# Reading a nanobody interface with UPF0102 protein CYA_0708

The target was the UPF0102 protein CYA_0708 from Cyanophyceae, and the binder was a nanobody (VHH).

Target sequence: MPKRTSLQNMGEAGEACVRQYLEEQGWQILAQQWRCRWGELDLVASRAGELIFVEVKTRSGQGWDQKGLLAVGIQKQQRLIRAAQAFLSQHPDLAELACRFDVALVEQRPGKEGVSYALADYLQGAFELWE

Starting nanobody: EVQLQASGGGFVQPGGSLRLSCAASGYDFDIGVMGWFRQAPGKEREFVSAINIGGGGTTYYADSVKGRFTISRDNSKNTVYLQMNSLRAEDTATYYCAPALFPGGRGFRGFAAYWGQGTQVTVSS

Computed backbone of the complex, before any changes:
């Protein structure tokens, strides 16, 4: 059984943090770590006729330039878009919902029992550049 | 990184026809939605037509182009086509192809990650 790395544990904790945030905001989580041949969707959620694909970025320590932390490079965007299309092709009941991609930044912080995780920033519609 | 290349533009008189092509390498045309979009000078990019490759080939058209434009595909060549007939001056624009998501009442939206240079269509007397 392969041993999980500290980066894998941090990533999963960051996703759990975002999942909890989305559920508190009324989103229903439809998928987590959904994989296909073009990539992986961290979180997929729906709410009242909307569907979102959320990319979760988790880091430790403080960063002074958070604009770079929310950016998703062109190749990653293309993989996420292809993965979203694959997801929708397998879920025809969701195919006509309004869709968007969001990016969440989670910060790992020192805590009383080791570490804690907090949502540091959330960018709605991170890939929508044509309006 | 996927490359989408739109081509086939040109100058044409009103009432004329053009056929645009969108070729891709590294993009799998057996699933998803591919769309055509256009942008006239000083205006926002707008949806023109789309085809749902994985959903039986369902096609979609903006109201302004219905009956005049036809979208089609050739997955063996990784190519999507836009046949434009009965062209009008208001069709003058740069045309782009890109992957899209289904319209949840907001219309189709293309992604900037795929925007290339596009192909110019000019309809003038």
């Amino acid at each position: 059984m392969p041993k999980r790395t500290s980066l894998q544990n941090m990533g999963e904790a960051g996703e759990a943090c975002v999942r909890q945030y989305l559920e508190e905001q009324g989103w229903q989580i439809l998928a987590q770590q959904w994989r296909c041949r073009w990539g992986e969707l961290d979180l997929v959620a729906s709410r009242a006729g909307e569907l979102i694909f959320v990319e979760v970025k988790t880091r430790s320590g403080q960063g002074w330039d958070q604009k770079g932390l929310l950016a998703v490079g062109i190749q990653k965007q293309q993989r996420l878009i292809r993965a979203a299309q694959a997801f929708l092709s397998q879920h025809p009941d969701l195919a006509e919902l309004a869709c968007r991609f969001d990016v969440a930044l989670v910060e790992q912080r020192p805590g009383k029992e080791g570490v804690s995780y907090a949502l540091a920033d959330y960018l709605q519609g991170a890939f929508e550049l044509w309006e | 990184e996927v490359q989408l290349q739109a081509s086939g533009g040109g100058f044409v008189q009103p009432g004329g026809s053009l056929r645009l092509s969108c070729a891709a390498s590294g993009y799998d045309f057996d699933i998803g939605v591919m769309g055509w979009f256009r942008q006239a000078p000083g205006k926002e990019r707008e949806f023109v037509s789309a085809i749902n490759i994985g959903g039986g080939g369902t096609t979609y058209y903006a109201d302004s182009v219905k009956g005049r434009f036809t979208i089609s595909r050739d997955n063996s060549k990784n190519t999507v086509y836009l046949q434009m007939n009965s062209l009008r001056a208001e069709d003058t624009a740069t045309y782009y192809c890109a992957p899209a998501l289904f319209p949840g009442g907001r219309g189709f939206r293309g992604f900037a990650a795929y925007w290339g240079q596009g192909t110019q269509v000019t309809v003038s007397s």

All structures and binding effects described here were computed rather than measured. Numbering runs sequentially along each chain, without an antibody scheme, and residues belong to the nanobody unless labelled as the target's.

At the start, CDR1 lay against a target helix and a nearby loop. Y27 met target R82 and Q85, I31 rested against target W38 and A86, and D28 and D30 formed salt bridges with target R37. In CDR3, L101 lay on target C99 and F101, while F111 nestled against target I81, F101 and F127. Backbone hydrogen bonds reached target Q78 and Q85, and framework residues F37, R45 and W115 gathered around target W130.

## Round 1: Y27→L, L101→S

With Y27→L and L101→S, predicted affinity fell. Leucine 27 still leaned on target R82 but could not make tyrosine's hydrogen bond to target Q85. The small, polar serine 101 lost target F101 and only grazed target C99, while F111 lost target F127. Either mutation could have been responsible, and the starting sequence remained the working design.

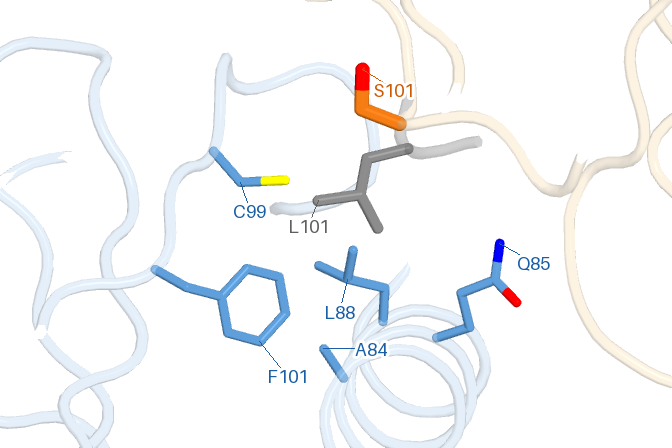
L101→S near target C99 and F101, with the old side chain gray, the new one orange and target residues blue. Dashes in these pictures mark polar contacts in a single prediction; the text goes by what most predictions agree on, which may be fewer bonds.

## Round 2: F108→Y

F108→Y was predicted to be neutral and was not kept. The phenylalanine had brushed target W130, whereas the tyrosine brushed target E96, and F37 lost its contact with target W130. Neither ring at position 108 was firmly engaged, which may explain why an added hydroxyl mattered little.

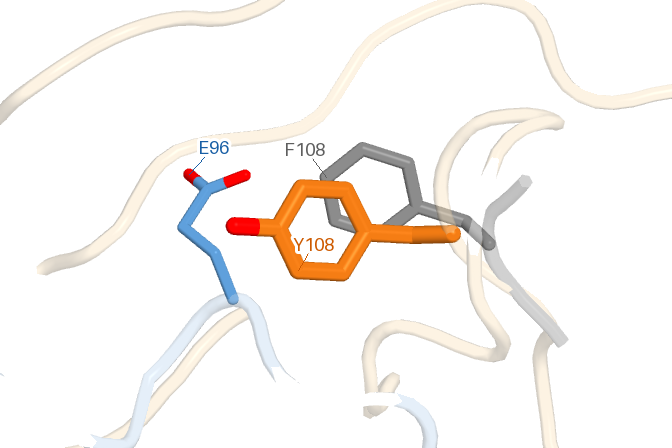
F108→Y beside target E96.

## Round 3: V33→E, F111→I

Together, V33→E and F111→I were predicted to diminish binding greatly and were discarded. Previously, the V33 backbone had bonded to target Q85, and F111 had occupied the hydrophobic patch of target I81, F101 and F127. The variant could not be placed reliably, so its contacts were unknown. Both a new charge at the interface and the loss of an aromatic ring were plausible causes.

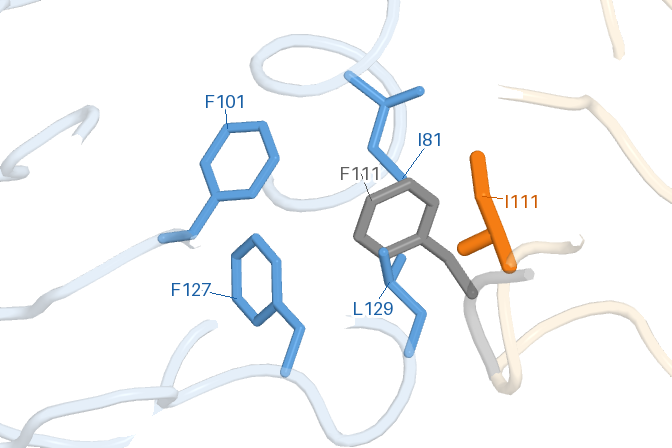
F111→I with target I81, F101, F127 and L129.

## Round 4: D28→E, A112→Y

Predicted affinity held steady after D28→E and A112→Y. Glutamate preserved the salt bridge to target R37 but gave up contact with target W38 and a backbone hydrogen bond to target R82. Tyrosine 112 reached target W130 and E131, where alanine had merely skimmed target L129. Gains and losses may have cancelled, and neither mutation was retained.

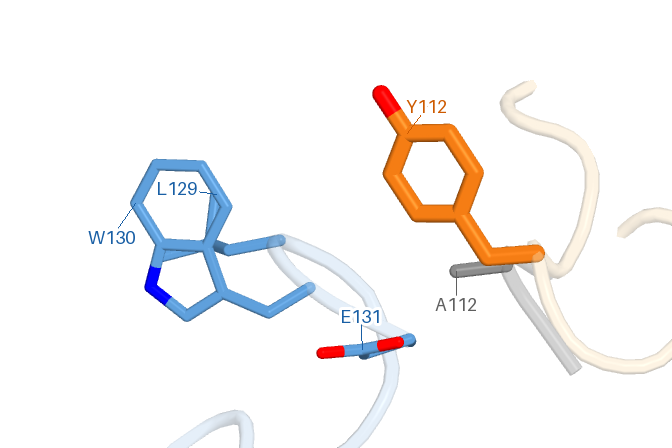
A112→Y with target L129, W130 and E131.

## Round 5: V33→I

V33→I was predicted to boost binding and entered the working design. Isoleucine is slightly larger, but both residues made the same backbone hydrogen bond to target Q85, so the contacts did not explain the gain.

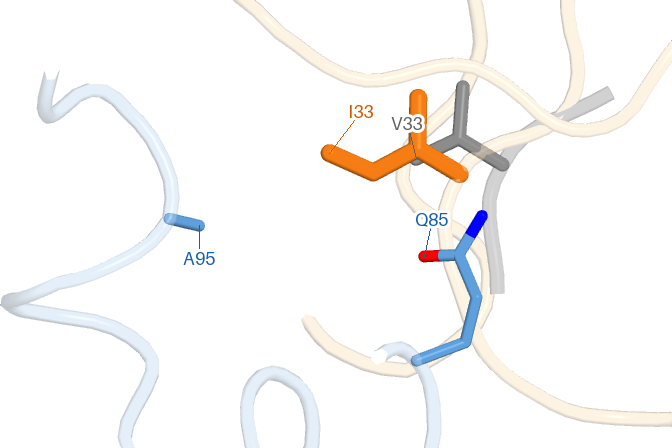
V33→I near target Q85 and A95.

## Round 6: D28→A, I31→S, F102→L

The combination of D28→A, I31→S and F102→L was predicted to be strongly deleterious and was dropped. Position 28 was only loosely engaged before and after. I31 had sat against target W38, A86 and S89, whereas serine made only glancing contacts. Leucine 102 met target A95, but the backbone hydrogen bond to target C99 disappeared. Weaker CDR1 packing and a loosened CDR3 could both have contributed.

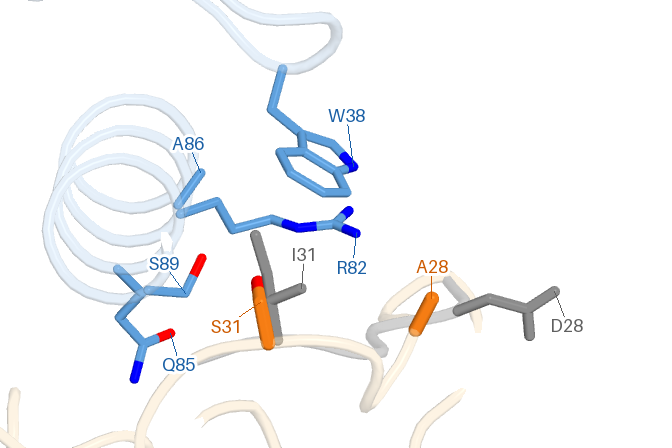
I31→S and D28→A with target W38, R82, A86 and S89.

## Round 7: P103→S, R109→Q

Predicted affinity rose with P103→S and R109→Q, and both were carried forward. R109 had lacked a consistent partner, but glutamine hydrogen-bonded to the backbone of target C99 and lay against target L129. A neutral amide suits exposed backbone because it can bond there without burying a charge. Position 103 exchanged faint contact with target A98 and C99 for packing against target E131, so the credit could not be divided.

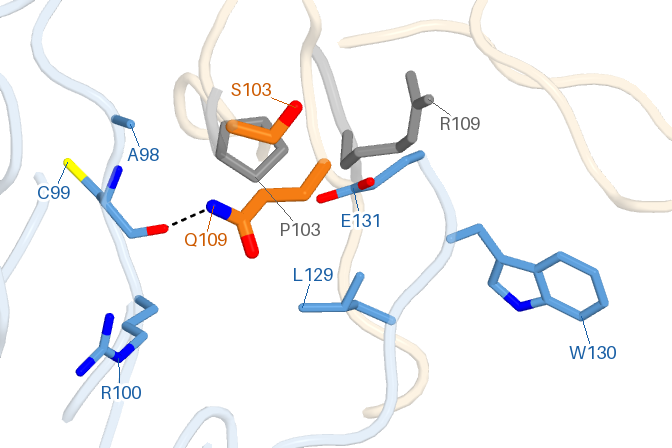
R109→Q and P103→S with target A98, C99, L129 and E131.

## Round 8: F102→G, G110→A

F102→G and G110→A were jointly predicted to be beneficial and joined the working design. Glycine 102 lost the ring's contacts with target A95 and E96 yet kept the backbone bond to target C99. Alanine 110 preserved the backbone bond to target W130 and added packing against it. Elsewhere, R45 engaged target E131 and Y60 met target E96. Set beside round 6, this suggested that the backbone bond at position 102 mattered more than the ring.

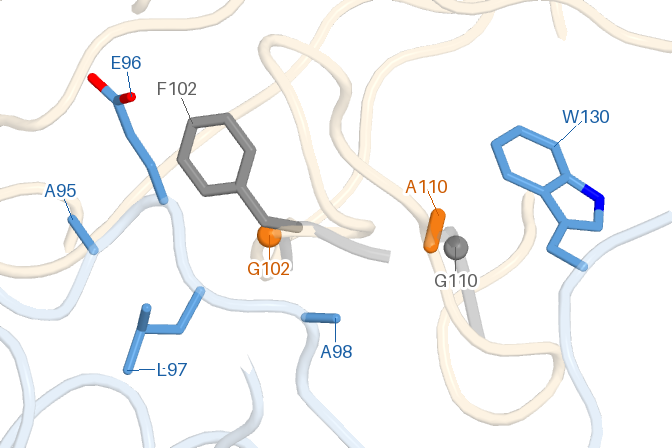
F102→G and G110→A with target A95, E96 and W130.

## Round 9: G54→R

G54→R, in CDR2, was predicted to be harmless but no help, and was left out. Arginine settled against target S89, which glycine had scarcely reached. Covering a small polar residue probably offered little reward for restraining a long, flexible side chain.

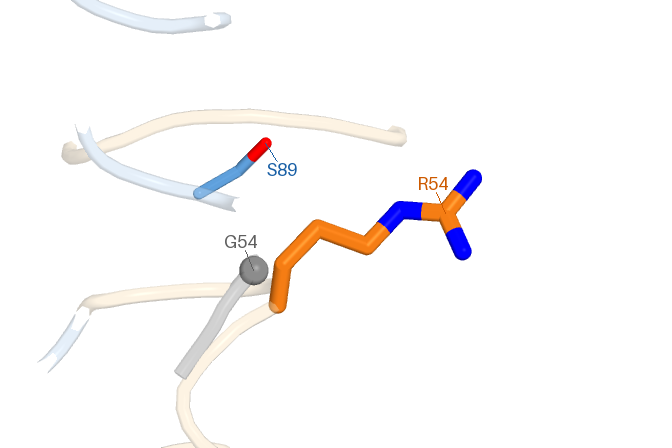
G54→R beside target S89.

## Round 10: Y27→Q, D28→E

Y27→Q with D28→E left predicted affinity about level, so the working design stood. Glutamine lost the tyrosine's contact with target R82. The acid at position 28 went from grazing target R37 and R82 to grazing only the latter. This part of CDR1 seemed to bear little load in that design.

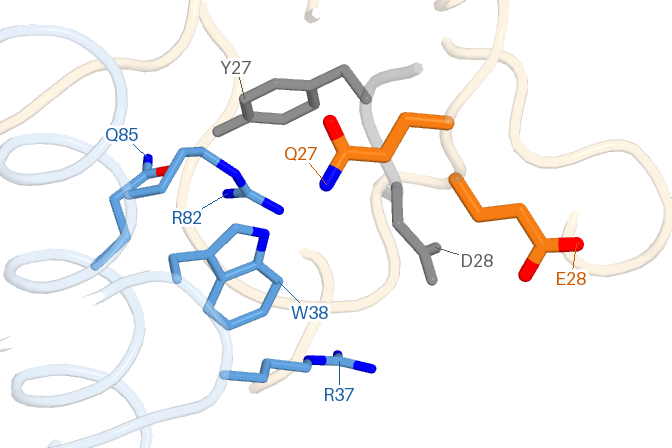
D28→E and Y27→Q with target R37, W38, R82 and Q85.

## Round 11: G54→H, P99→Q, A112→Y

After G54→H, P99→Q and A112→Y, predicted affinity decreased sharply, and all were rejected. No dependable binding arrangement emerged. G54 and P99 had touched the target only lightly, but A112 had paired backbones with target E128. Removing proline may have relaxed the loop, or tyrosine may have disturbed that pairing, although it had been tolerated in the different setting of round 4.

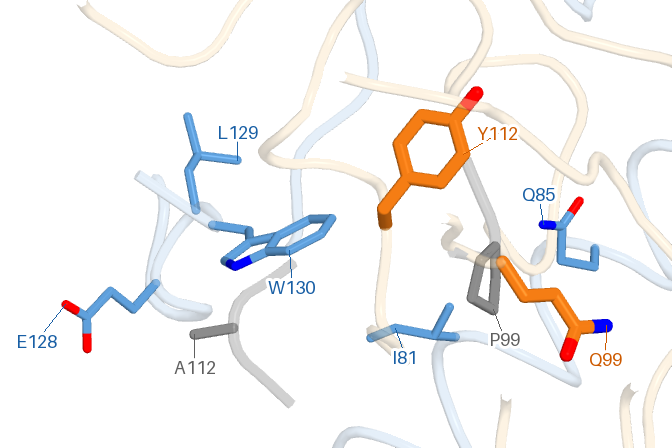
A112→Y and P99→Q, with the variant overlaid on the earlier design's pose, near target I81, Q85 and E128.

## Round 12: Y27→R, L101→I, F108→R

Y27→R, L101→I and F108→R were predicted to be very harmful as a set and were not adopted. Beforehand, Y27 had contacted target R82, L101 had covered target C99 and F101, and F108 had skimmed target A95. The new complex was too uncertain to interpret. Charge repulsion near target R82, or a poor fit for isoleucine's branching, could only be conjectured.

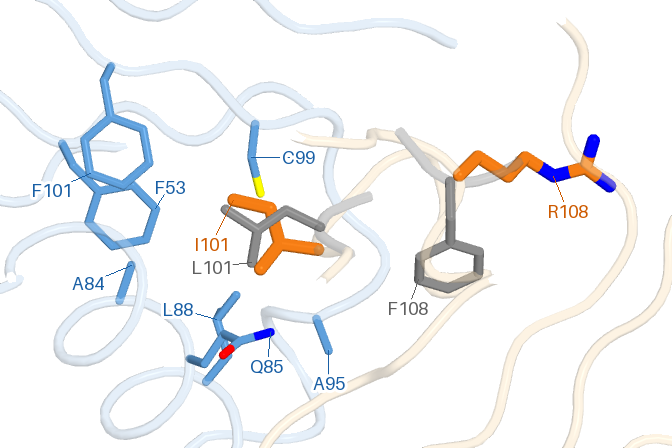
L101→I and F108→R with target L88, A95, C99 and F101.

## Round 13: I33→V, G102→P, R106→S

With I33→V, G102→P and R106→S, predicted affinity increased, giving a new working design. Proline 102 kept the backbone bond to target C99 and fitted its nonpolar ring against target L88, A95 and C99. Nearby, L101 gained target A84 and Q85, and G105 paired backbones with target E96, which Y60 released. The restored valine 33 still bonded to target Q85 but lost target A95, and position 106 remained unengaged. Proline's packing and rigidity offered an attractive explanation, though it was never tested alone.

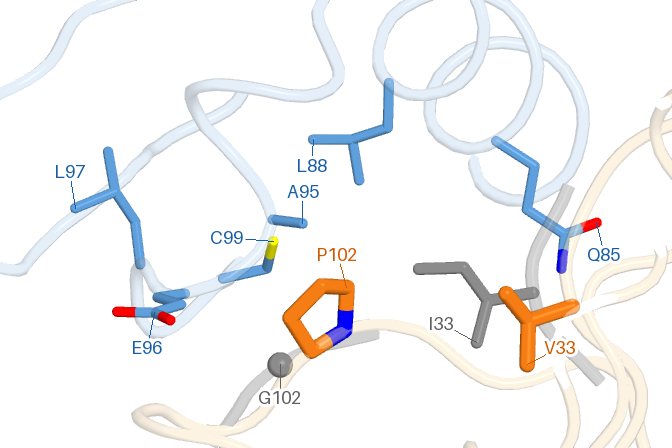
G102→P and I33→V with target Q85, L88, A95 and C99.

## Round 14: Y27→L

On its own, Y27→L was predicted to be neutral and was not kept. Leucine stayed against target R82 without the hydrogen bond to target Q85, while I31 gained a backbone bond to target R82. This pointed to L101→S as the likelier cause of the decline in round 1, although the surrounding sequence had since changed.

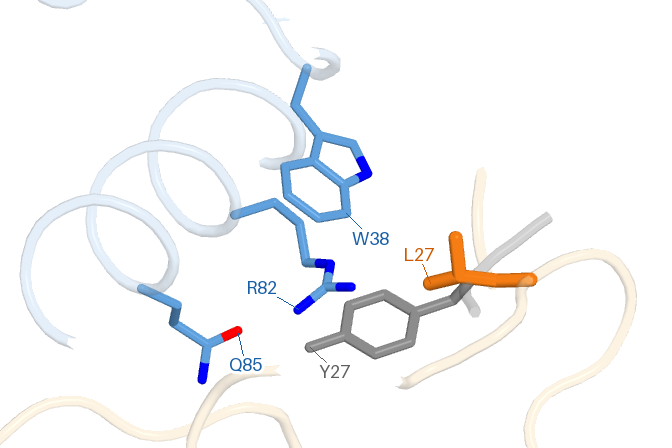
Y27→L with target W38, R82 and Q85.

## Round 15: S103→P, G105→R, Q109→G

S103→P, G105→R and Q109→G were predicted to diminish binding severely and were set aside. Arginine 105 lost the backbone bond to target E96, perhaps because that turn needed glycine's flexibility. Glycine 109 had no side chain to reach target C99 or L129, and position 103 remained marginal. L101 also withdrew from target A84 and Q85, and D28 lost its bond to target R82, suggesting a wider disturbance.

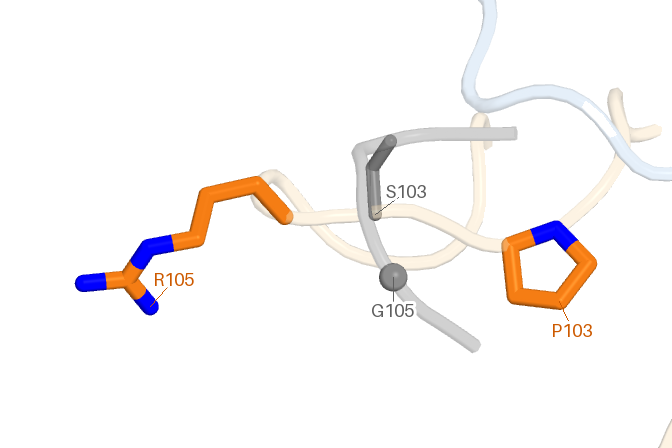
G105→R and S103→P, with the old binder overlaid on the new pose and no target residue near enough to draw.

## Round 16: Y27→N, G104→F

When Y27→N was paired with G104→F, predicted affinity fell steeply, and neither was kept. Asparagine lost target R82 and Q85. Phenylalanine pressed against target E50, A98, C99 and R100, whereas glycine had hovered near target E96 to A98. E1, F29 and D30 found new partners, but V2 lost target Q78 and I31 lost target W38 and A86. Since position 27 had tolerated other changes, the bulky ring may have shifted the whole nanobody.

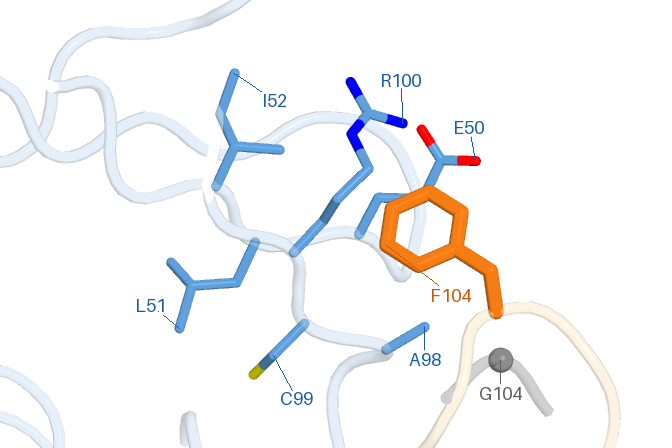
G104→F, with the old binder overlaid on the new pose, near target E50, A98, C99 and R100.

## Round 17: F111→L

F111→L alone was predicted to be highly deleterious and was rejected. Leucine still reached target I81, F127 and L129 but missed target F101, and nanobody L101 lost target C99. Hydrophobicity was apparently insufficient here without the reach and flat face of an aromatic ring.

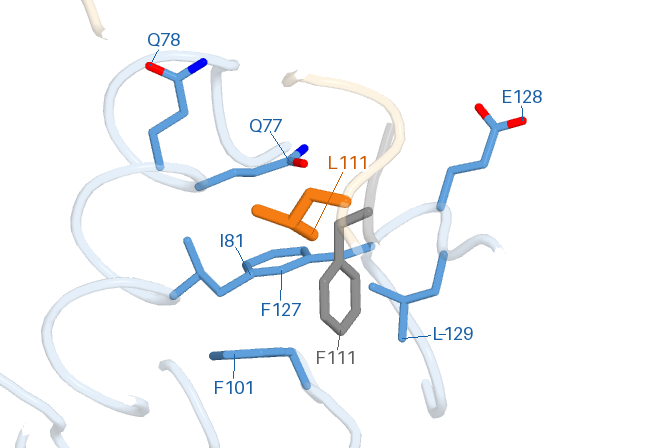
F111→L with target I81, F101, F127 and L129.

## The final design and what the target favors

The best design came from round 13, with predicted affinity far above that of the start. Its net mutations were F102→P, P103→S, R106→S, R109→Q and G110→A, all in CDR3.

Final nanobody: EVQLQASGGGFVQPGGSLRLSCAASGYDFDIGVMGWFRQAPGKEREFVSAINIGGGGTTYYADSVKGRFTISRDNSKNTVYLQMNSLRAEDTATYYCAPALPSGGSGFQAFAAYWGQGTQVTVSS

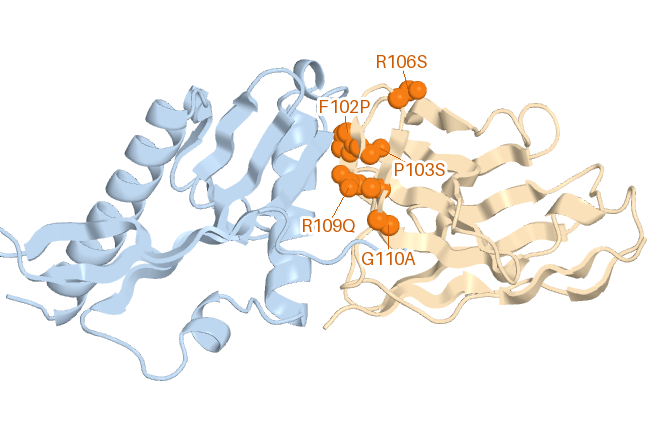
The final complex, with the target pale blue, the binder pale orange and side chains that differ from the start as orange spheres.

The predictions favor a hydrophobic centre around target F101, with phenylalanine at position 111 and, on less direct evidence, leucine at 101. Around it they favor compact residues that pair backbones with the target: P102 with target C99, G105 with target E96, A110 with target W130 and A112 with target E128. Glutamine at 109 adds a neutral hydrogen-bonding partner for target C99. These surrounding preferences rest on combined mutations and are less certain.

In CDR1, the favored designs keep nonpolar I31 and either valine or isoleucine at 33, while positions 27 and 28, like 54 and 108 in the other loops, tolerate some substitutions. The predictions argue most clearly against replacing the ring of F111 with an aliphatic side chain. More tentatively, they disfavor small polar residues at 31 or 101, charge at 33, and bulk at 104 or 105, even where a larger side chain adds contacts.